# A nanobody against a MaoC family dehydratase, change by change

The nanobody covers a surface of a Burkholderiaceae MaoC family dehydratase where β-strands, helical residues and the N-terminus come together. Its CDR2 loop pairs with a target strand, nearby framework residues form salt bridges, and CDR3 reaches across to the helical region. Every structure and every statement about binding here comes from computation, not experiment.

Target sequence: MPILLRGIDGIRAYAGFHLGKSGWVEIGQPTIDAFAAATDDRDALSVDPDEAARGPYGTTIAQNSLILAMVPPMLHDVFLLEDVGLSRQCGIDRLRFLAPVPVNSCIRLDATLKWARAEIAGLRFTLECTIECDCTDLPALQADISYQVWPLACSGVGRVLAL

Starting nanobody: QVQLVESGGGLVQAGDSLRVSCAGSGFDISAYMLGWFRQAPGKEREFVASITVIGIKFYADSVRGRFTISRDNAESMMYLQMNSLKPEDTAVYYCAAGLPVEGFGLFEDEVDYWGQGTQVTVSS

Predicted complex (target, then binder):
């Protein structure tokens, strides 16, 4: 179960702490091909099994941009925000792609709330994110991902799933 | 009337394989995120695996690499192939269905329909 962070104060209370790890998502060829179709990113190492088999990895690999795009849904498996208003991603820093993700590997997100800083109308916070792959000890991806979040103004209301 | 019915449980030895199945009726299984949970005696029910509407598979750390979830929408079936079974895998296994939400995990409070459960026992 993901950690539940309630309101601006709940987020701030977790500054400097590990949020946890997601479960494991399998990256299959259908997902790689769908990303290629949606973006027209058709690199042969990702979508051409015969070419990839002759390549440096011996099989197809997921596009690096696909692995980055998987982070937002995987964050919902690590933590949830409640009792906040608007949130939005506002930056990615220190993005590195450190190892390939071969087809049918599983990936997992490891996230730490690195810091949080008050702003005039809300909060800015930064997550240190690492994508692990079961195929290697090297991370597939490391990045710092920043969000702006505003308090719940007048809703009176239930759970708000941001990100 | 919606039903989920598990089958294929049994007694096996550690290291063996077993396949459990879940049959859905009374609803369109293809519109649902599907999953497996398990409950050992005296423990809370825990997540095992889920599969999205489009077939993306998601696993608990304790079963990754040993268990495989799959779905067959045409036959209204979901499966869990369990390999390299351990005594710690002994539990009642429940199939579950919920309408899609963000993320890949199926959380217990998001489950709309539960099966009755099937017993899996792994002896050493």
């Amino acid at each position: 179960m993901p950690i539940l962070l309630r309101g601006i104060d709940g987020i701030r209370a977790y500054a400097g702490f590990h949020l946890g790890k997601s479960g494991w998502v399998e990256i299959g060829q259908p997902t790689i091909d769908a990303f290629a179709a949606a973006t027209d990113d058709r690199d042969a190492l990702s979508v051409d099994p015969d070419e990839a088999a002759r390549g440096p990895y011996g099989t197809t690999i997921a596009q690096n941009s696909l692995i980055l795009a998987m982070v937002p849904p995987m964050l919902h498996d690590v933590f949830l925000l409640e009792d906040v208003g608007l949130s939005r991603q506002c930056g990615i820093d220190r993005l590195r792609f450190l190892a390939p993700v071969p087809v049918n590997s599983c990936i997992r997100l490891d996230a730490t709330l690195k810091w949080a800083r008050a702003e005039i109308a809300g909060l800015r916070f930064t997550l240190e994110c690492t994508i692990e792959c079961d195929c290697t000890d090297l991370p597939a991806l490391q990045a710092d991902i920043s969000y702006q979040v505003w308090p719940l103004a007048c809703s009176g209301v239930g759970r708000v799933l941001a990100l | 009337q919606v039903q989920l019915v598990e089958s294929g449980g049994g007694l096996v030895q550690a290291g063996d394989s077993l396949r459990v199945s879940c049959a859905g009726s009374g609803f369109d299984i293809s519109a649902y995120m599907l999953g497996w949970f398990r409950q050992a005696p005296g423990k809370e029910r825990e997540f095992v695996a889920s599969i999205t509407v489009i077939g993306i598979k998601f696993y608990a750390d304790s079963v990754r690499g040993r268990f495989t979830i799959s779905r067959d929408n045409a036959e209204s079936m979901m499966y869990l192939q369990m390999n390299s079974l351990k005594p710690e895998d002994t539990a009642v296994y429940y199939c579950a269905a919920g309408l899609p939400v963000e993320g890949f995990g199926l959380f217990e409070d998001e489950v709309d329909y539960w099966g009755q459960g099937t017993q899996v026992t792994v002896s050493s």

Residues are numbered sequentially along each chain, not by an antibody scheme. Each candidate is made from the best design so far, called the template, and compared with it.

## 1. F58M

Binder F58, in CDR2, lies against target G23, W24, V25 and D77. What happens when methionine replaces it?

Result: Predicted affinity rises, and this candidate becomes the template. M58 keeps the contacts with target G23, W24 and V25, though not D77 in this model. A flexible, unbranched side chain may fit against the strand more easily than a rigid ring.

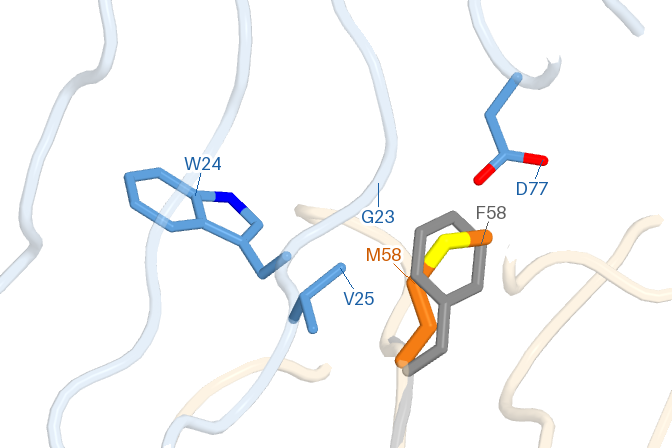
F58M beside target G23, W24, V25 and D77, with the old side chain gray, the new one orange and target residues blue. Here and below, any dashes link polar atoms that lie close in one sampled model; only those that persist from model to model count as bonds in the text.

## 2. G103D

Binder G103, in CDR3, only grazes target P73, H76 and D77. How does aspartate fare here?

Result: The predicted effect is strongly negative. D103 rests against target H76, but binder F104 loses its backbone hydrogen bond to target D77, and contacts shift at binder M58 and E102. The new charge may be repelled by D77, or the loop may need glycine's flexibility.

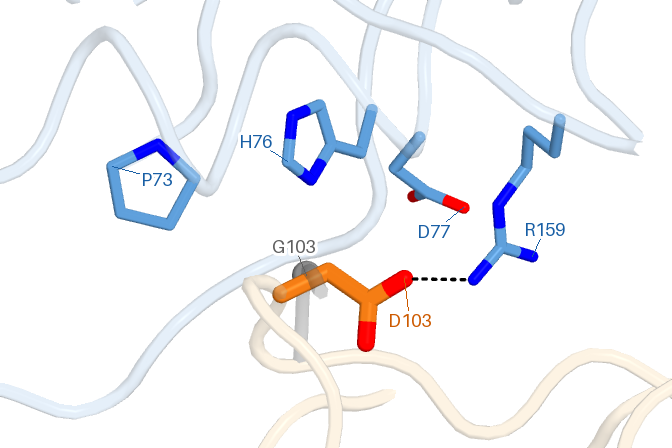
G103D with target P73, H76, D77 and R159.

## 3. F104M

Binder F104, in CDR3, nestles among target V25, M70, P73 and M74, while its backbone hydrogen-bonds to D77. What does a change to methionine do?

Result: It is predicted to diminish binding. M104 loses contact with target M74 but keeps the rest, suggesting that the slimmer side chain fills this hydrophobic patch less completely.

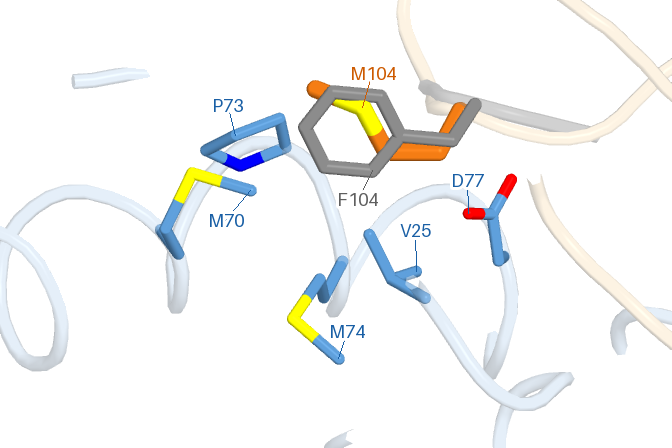
F104M among target V25, M70, P73, M74 and D77.

## 4. E102S

Binder E102, in CDR3, touches target H76 and hydrogen-bonds to it. What follows from shortening it to serine?

Result: Predicted affinity holds about steady, and the template keeps glutamate. S102 makes a backbone hydrogen bond to target H76, so the long acidic side chain appears dispensable.

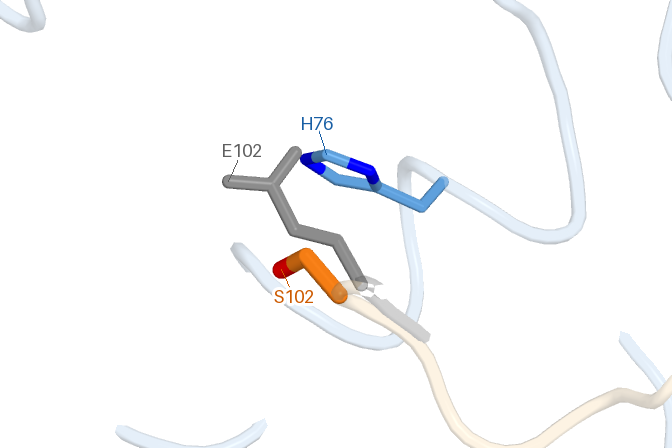
E102S next to target H76.

## 5. M58L

Binder M58 lies along target G23, W24 and V25. How does leucine compare?

Result: Predicted affinity falls. L58 touches the same residues, but binder F104 and G105 lose their backbone hydrogen bonds to target D77, and binder F107 trades target M1 for L80. Branched leucine may be less adaptable than methionine and displace the neighbouring CDR3.

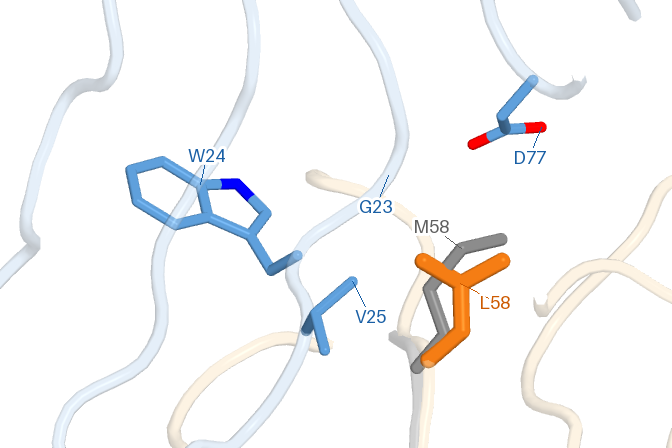
M58L with target G23, W24, V25 and D77.

## 6. F107Y

In the template, binder F107 of CDR3 contacts target M1, P2 and D77. What is the effect of tyrosine, which adds a hydroxyl to the ring?

Result: The change is predicted to boost binding and joins F58M in the template. Y107 stays against target M1 and P2 and hydrogen-bonds to D77. The gain probably comes from giving that carboxylate a polar partner while preserving the ring's contacts.

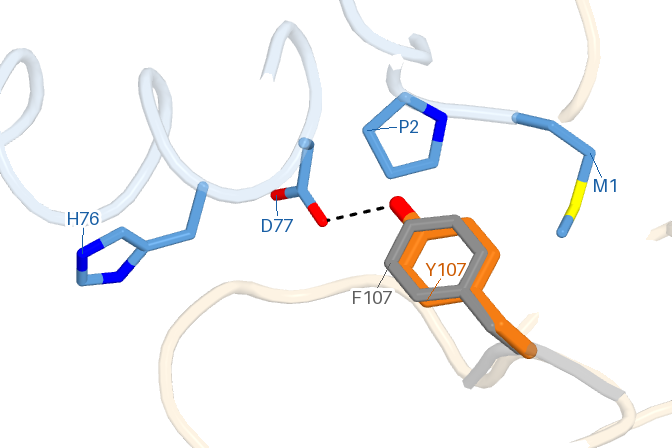
F107Y with target M1, P2, H76 and D77.

## 7. E102L

Binder E102 now leans on target H76 without a hydrogen bond. What if it becomes nonpolar leucine?

Result: The predicted effect is neutral, and the change is not kept. L102 also rests against target H76. With glutamate, serine and leucine faring alike, neither charge nor size seems to matter much here.

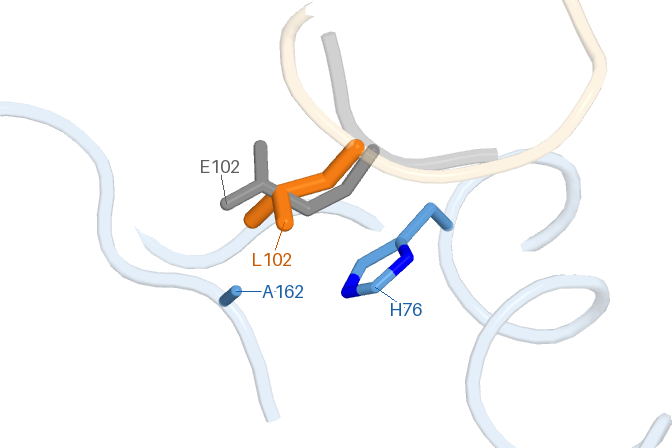
E102L with target H76 and A162.

## 8. K57R

Binder K57, in CDR2, lies alongside target E26, joined to it by backbone hydrogen bonding and a salt bridge. How does arginine perform?

Result: Predicted affinity is essentially unchanged, so lysine stays. R57 reproduces the same interactions with target E26, suggesting that either long, positively charged side chain can serve.

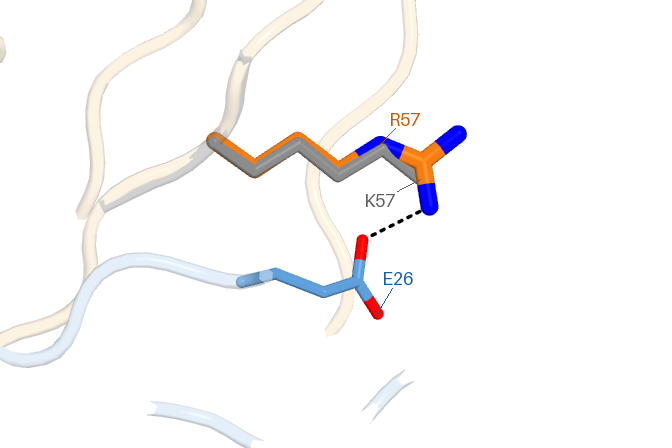
K57R beside target E26.

## 9. F104M

With Y107 in the template, binder F104 still contacts target V25, M70, P73 and M74 and bonds through its backbone to D77. What does methionine do in this setting?

Result: Predicted affinity falls sharply. M104 retains only target M70 and P73, and the backbone hydrogen bonds from binder positions 104 and 105 to target D77 disappear. The ring may hold this stretch of CDR3 in place, and the cost of losing it seems to depend on the surrounding sequence.

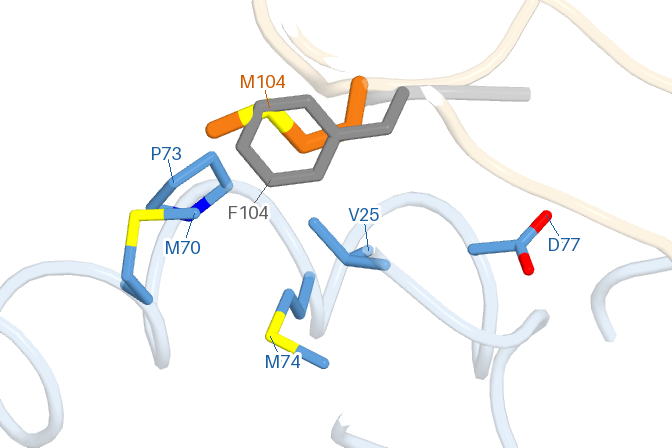
F104M with target V25, M70, P73, M74 and D77.

## 10. G105S

Binder G105, in CDR3, hydrogen-bonds through its backbone to target D77. What comes of adding serine's small polar side chain?

Result: This is predicted to diminish binding. S105 hardly reaches target D77, and binder F104 also loses its backbone bond to that residue. Binder Y107 gains a hydrogen bond to the backbone of target H76 but leaves M1. Even a small side chain may disturb the loop's approach to D77.

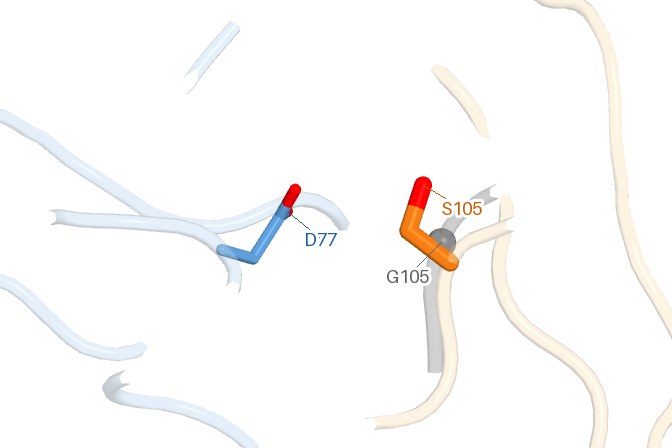
G105S near target D77.

## 11. Y107M

Binder Y107 sits against target M1 and P2 and hydrogen-bonds to D77. How does a candidate with methionine here compare?

Result: The predicted effect is negative. M107 touches target P2 and L80 but gives up M1 and the bond to D77. The new nonpolar contact apparently cannot make up for the ring and its hydroxyl.

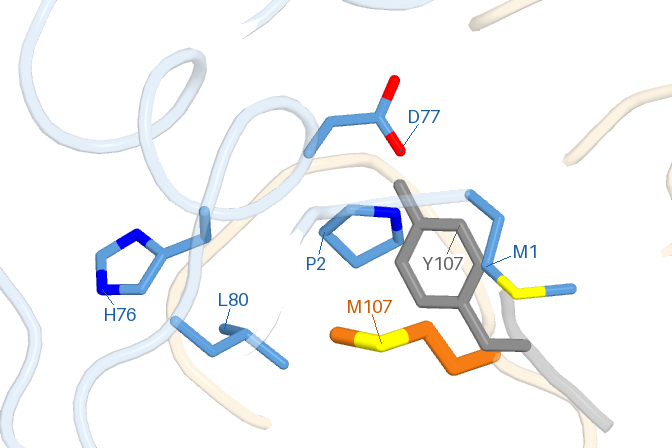
Y107M with target M1, P2, H76, D77 and L80.

## 12. G105H

Binder G105 meets target D77 through a backbone hydrogen bond. What happens with the much larger histidine?

Result: Predicted affinity falls. H105 touches target D77 and hydrogen-bonds to it, yet binder F104 loses its backbone bond there, and binder M58 parts from target W24. As with serine, the likely cost is a change in loop shape, which a direct contact does not repay.

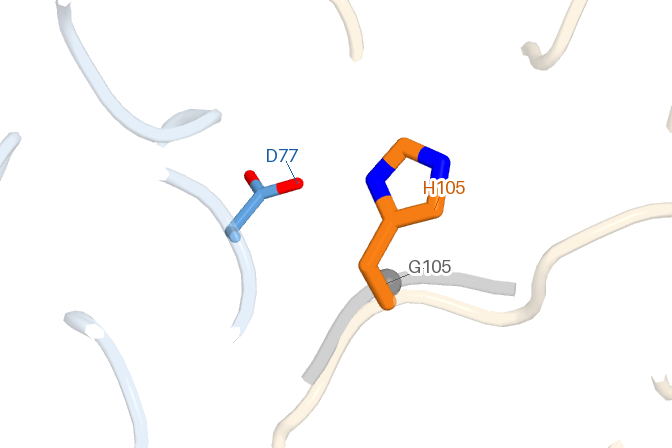
G105H beside target D77.

## 13. Y59N

Binder Y59, in CDR2, pairs backbone to backbone with target W24. What does exchanging its side chain for asparagine's do?

Result: The change is predicted to diminish binding greatly. N59 keeps the backbone bond, so its own contacts do not explain the drop. Among other shifts, binder K57, M58 and R64 lose close contact with target E26, W24 and C106, respectively. Tyrosine may therefore brace this part of the nanobody.

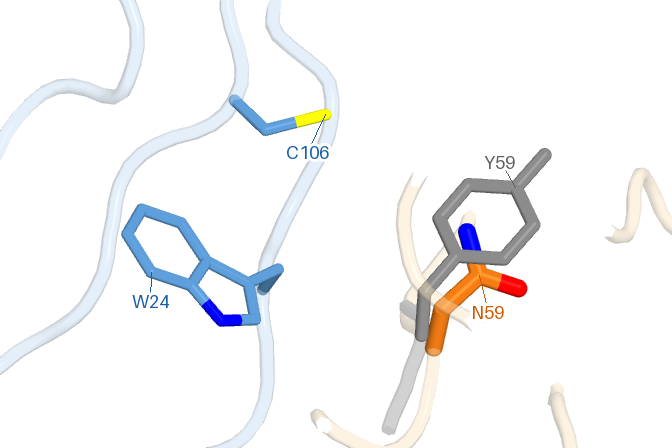
Y59N with target W24 and C106.

## 14. I56L

Binder I56, in CDR2, makes only glancing contact with target V25, E26 and T31. How does its isomer leucine fare?

Result: The predicted effect is negative. L56 settles against target V25, so the contacts offer no clear cause. One possibility is that β-branched isoleucine better supports the extended backbone next to the strand pairing.

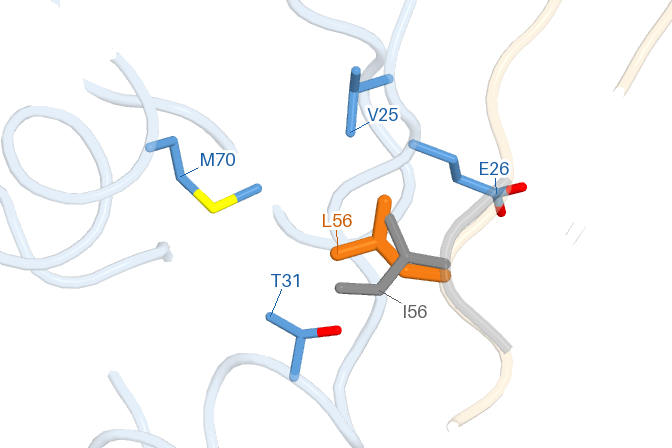
I56L with target V25, E26, T31 and M70.

## 15. K57W

Binder K57 engages target E26 through backbone pairing, close contact and a salt bridge. What follows when tryptophan takes its place?

Result: Predicted affinity falls steeply. The complex cannot be modelled reliably, leaving the contacts of W57 unknown. Since arginine is tolerated, the lost positive charge, the bulky ring or both are plausible causes.

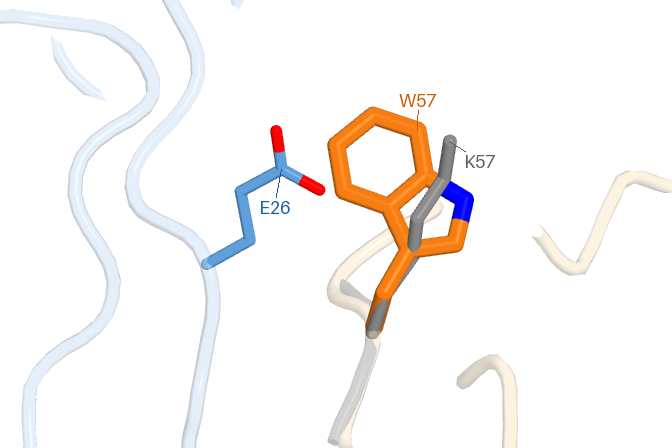
K57W with target E26.

## 16. F104S

Binder F104 covers target V25, M70, P73 and M74, with its backbone bonded to D77. What is the effect of serine here?

Result: The predicted effect is strongly negative. S104 keeps the backbone bond to target D77 but none of the hydrophobic contacts. Together with the methionine candidates, this suggests that the patch needs a large side chain with a broad nonpolar face.

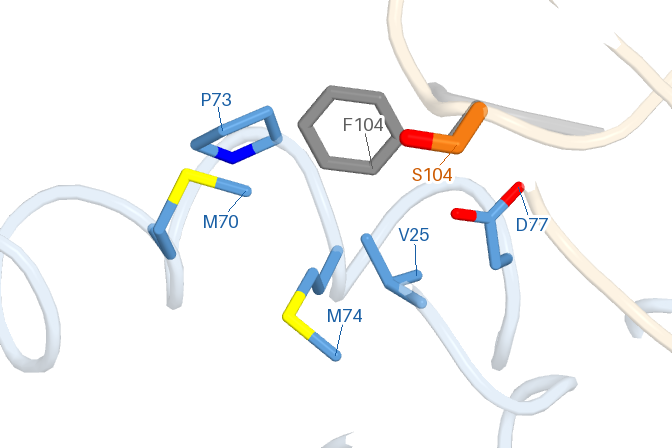
F104S among target V25, M70, P73, M74 and D77.

## The final design

The best design overall is candidate 6, which carries F58M and F107Y. Its predicted affinity is higher than that of the starting nanobody, and its interface is modelled with confidence. In this model, binder M58 touches target D77 as well as G23, W24 and V25.

Final nanobody: QVQLVESGGGLVQAGDSLRVSCAGSGFDISAYMLGWFRQAPGKEREFVASITVIGIKMYADSVRGRFTISRDNAESMMYLQMNSLKPEDTAVYYCAAGLPVEGFGLYEDEVDYWGQGTQVTVSS

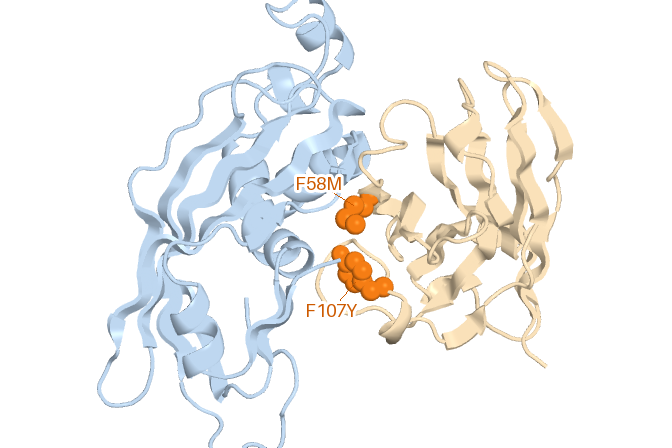
The whole final complex, with the target pale blue, the binder pale orange and the side chains changed by F58M and F107Y as orange spheres.

## What this target wants from a binder

Along the target strand, the predictions favor backbone pairing from binder positions 57 and 59 to target E26 and W24. In the binder, they favor lysine or arginine at 57, methionine over phenylalanine or leucine at 58, tyrosine over asparagine at 59, and isoleucine over leucine at 56. Binder framework residues D61 and R64 form modelled salt bridges to target R108 and D134, though no candidate tests their importance.

In CDR3, the predictions favor phenylalanine at 104 to fill the patch formed by target V25, M70, P73 and M74. They also favor hydrogen bonds to target D77 from the backbone of binder positions 104 and 105 and from a tyrosine at 107, whose ring meets the target's N-terminus. Binder position 102 accepts glutamate, serine or leucine about equally.

The binder changes to avoid, by these predictions, are tryptophan at 57, aspartate at 103, loss of the ring at 59, 104 or 107, and serine or histidine in place of glycine at 105.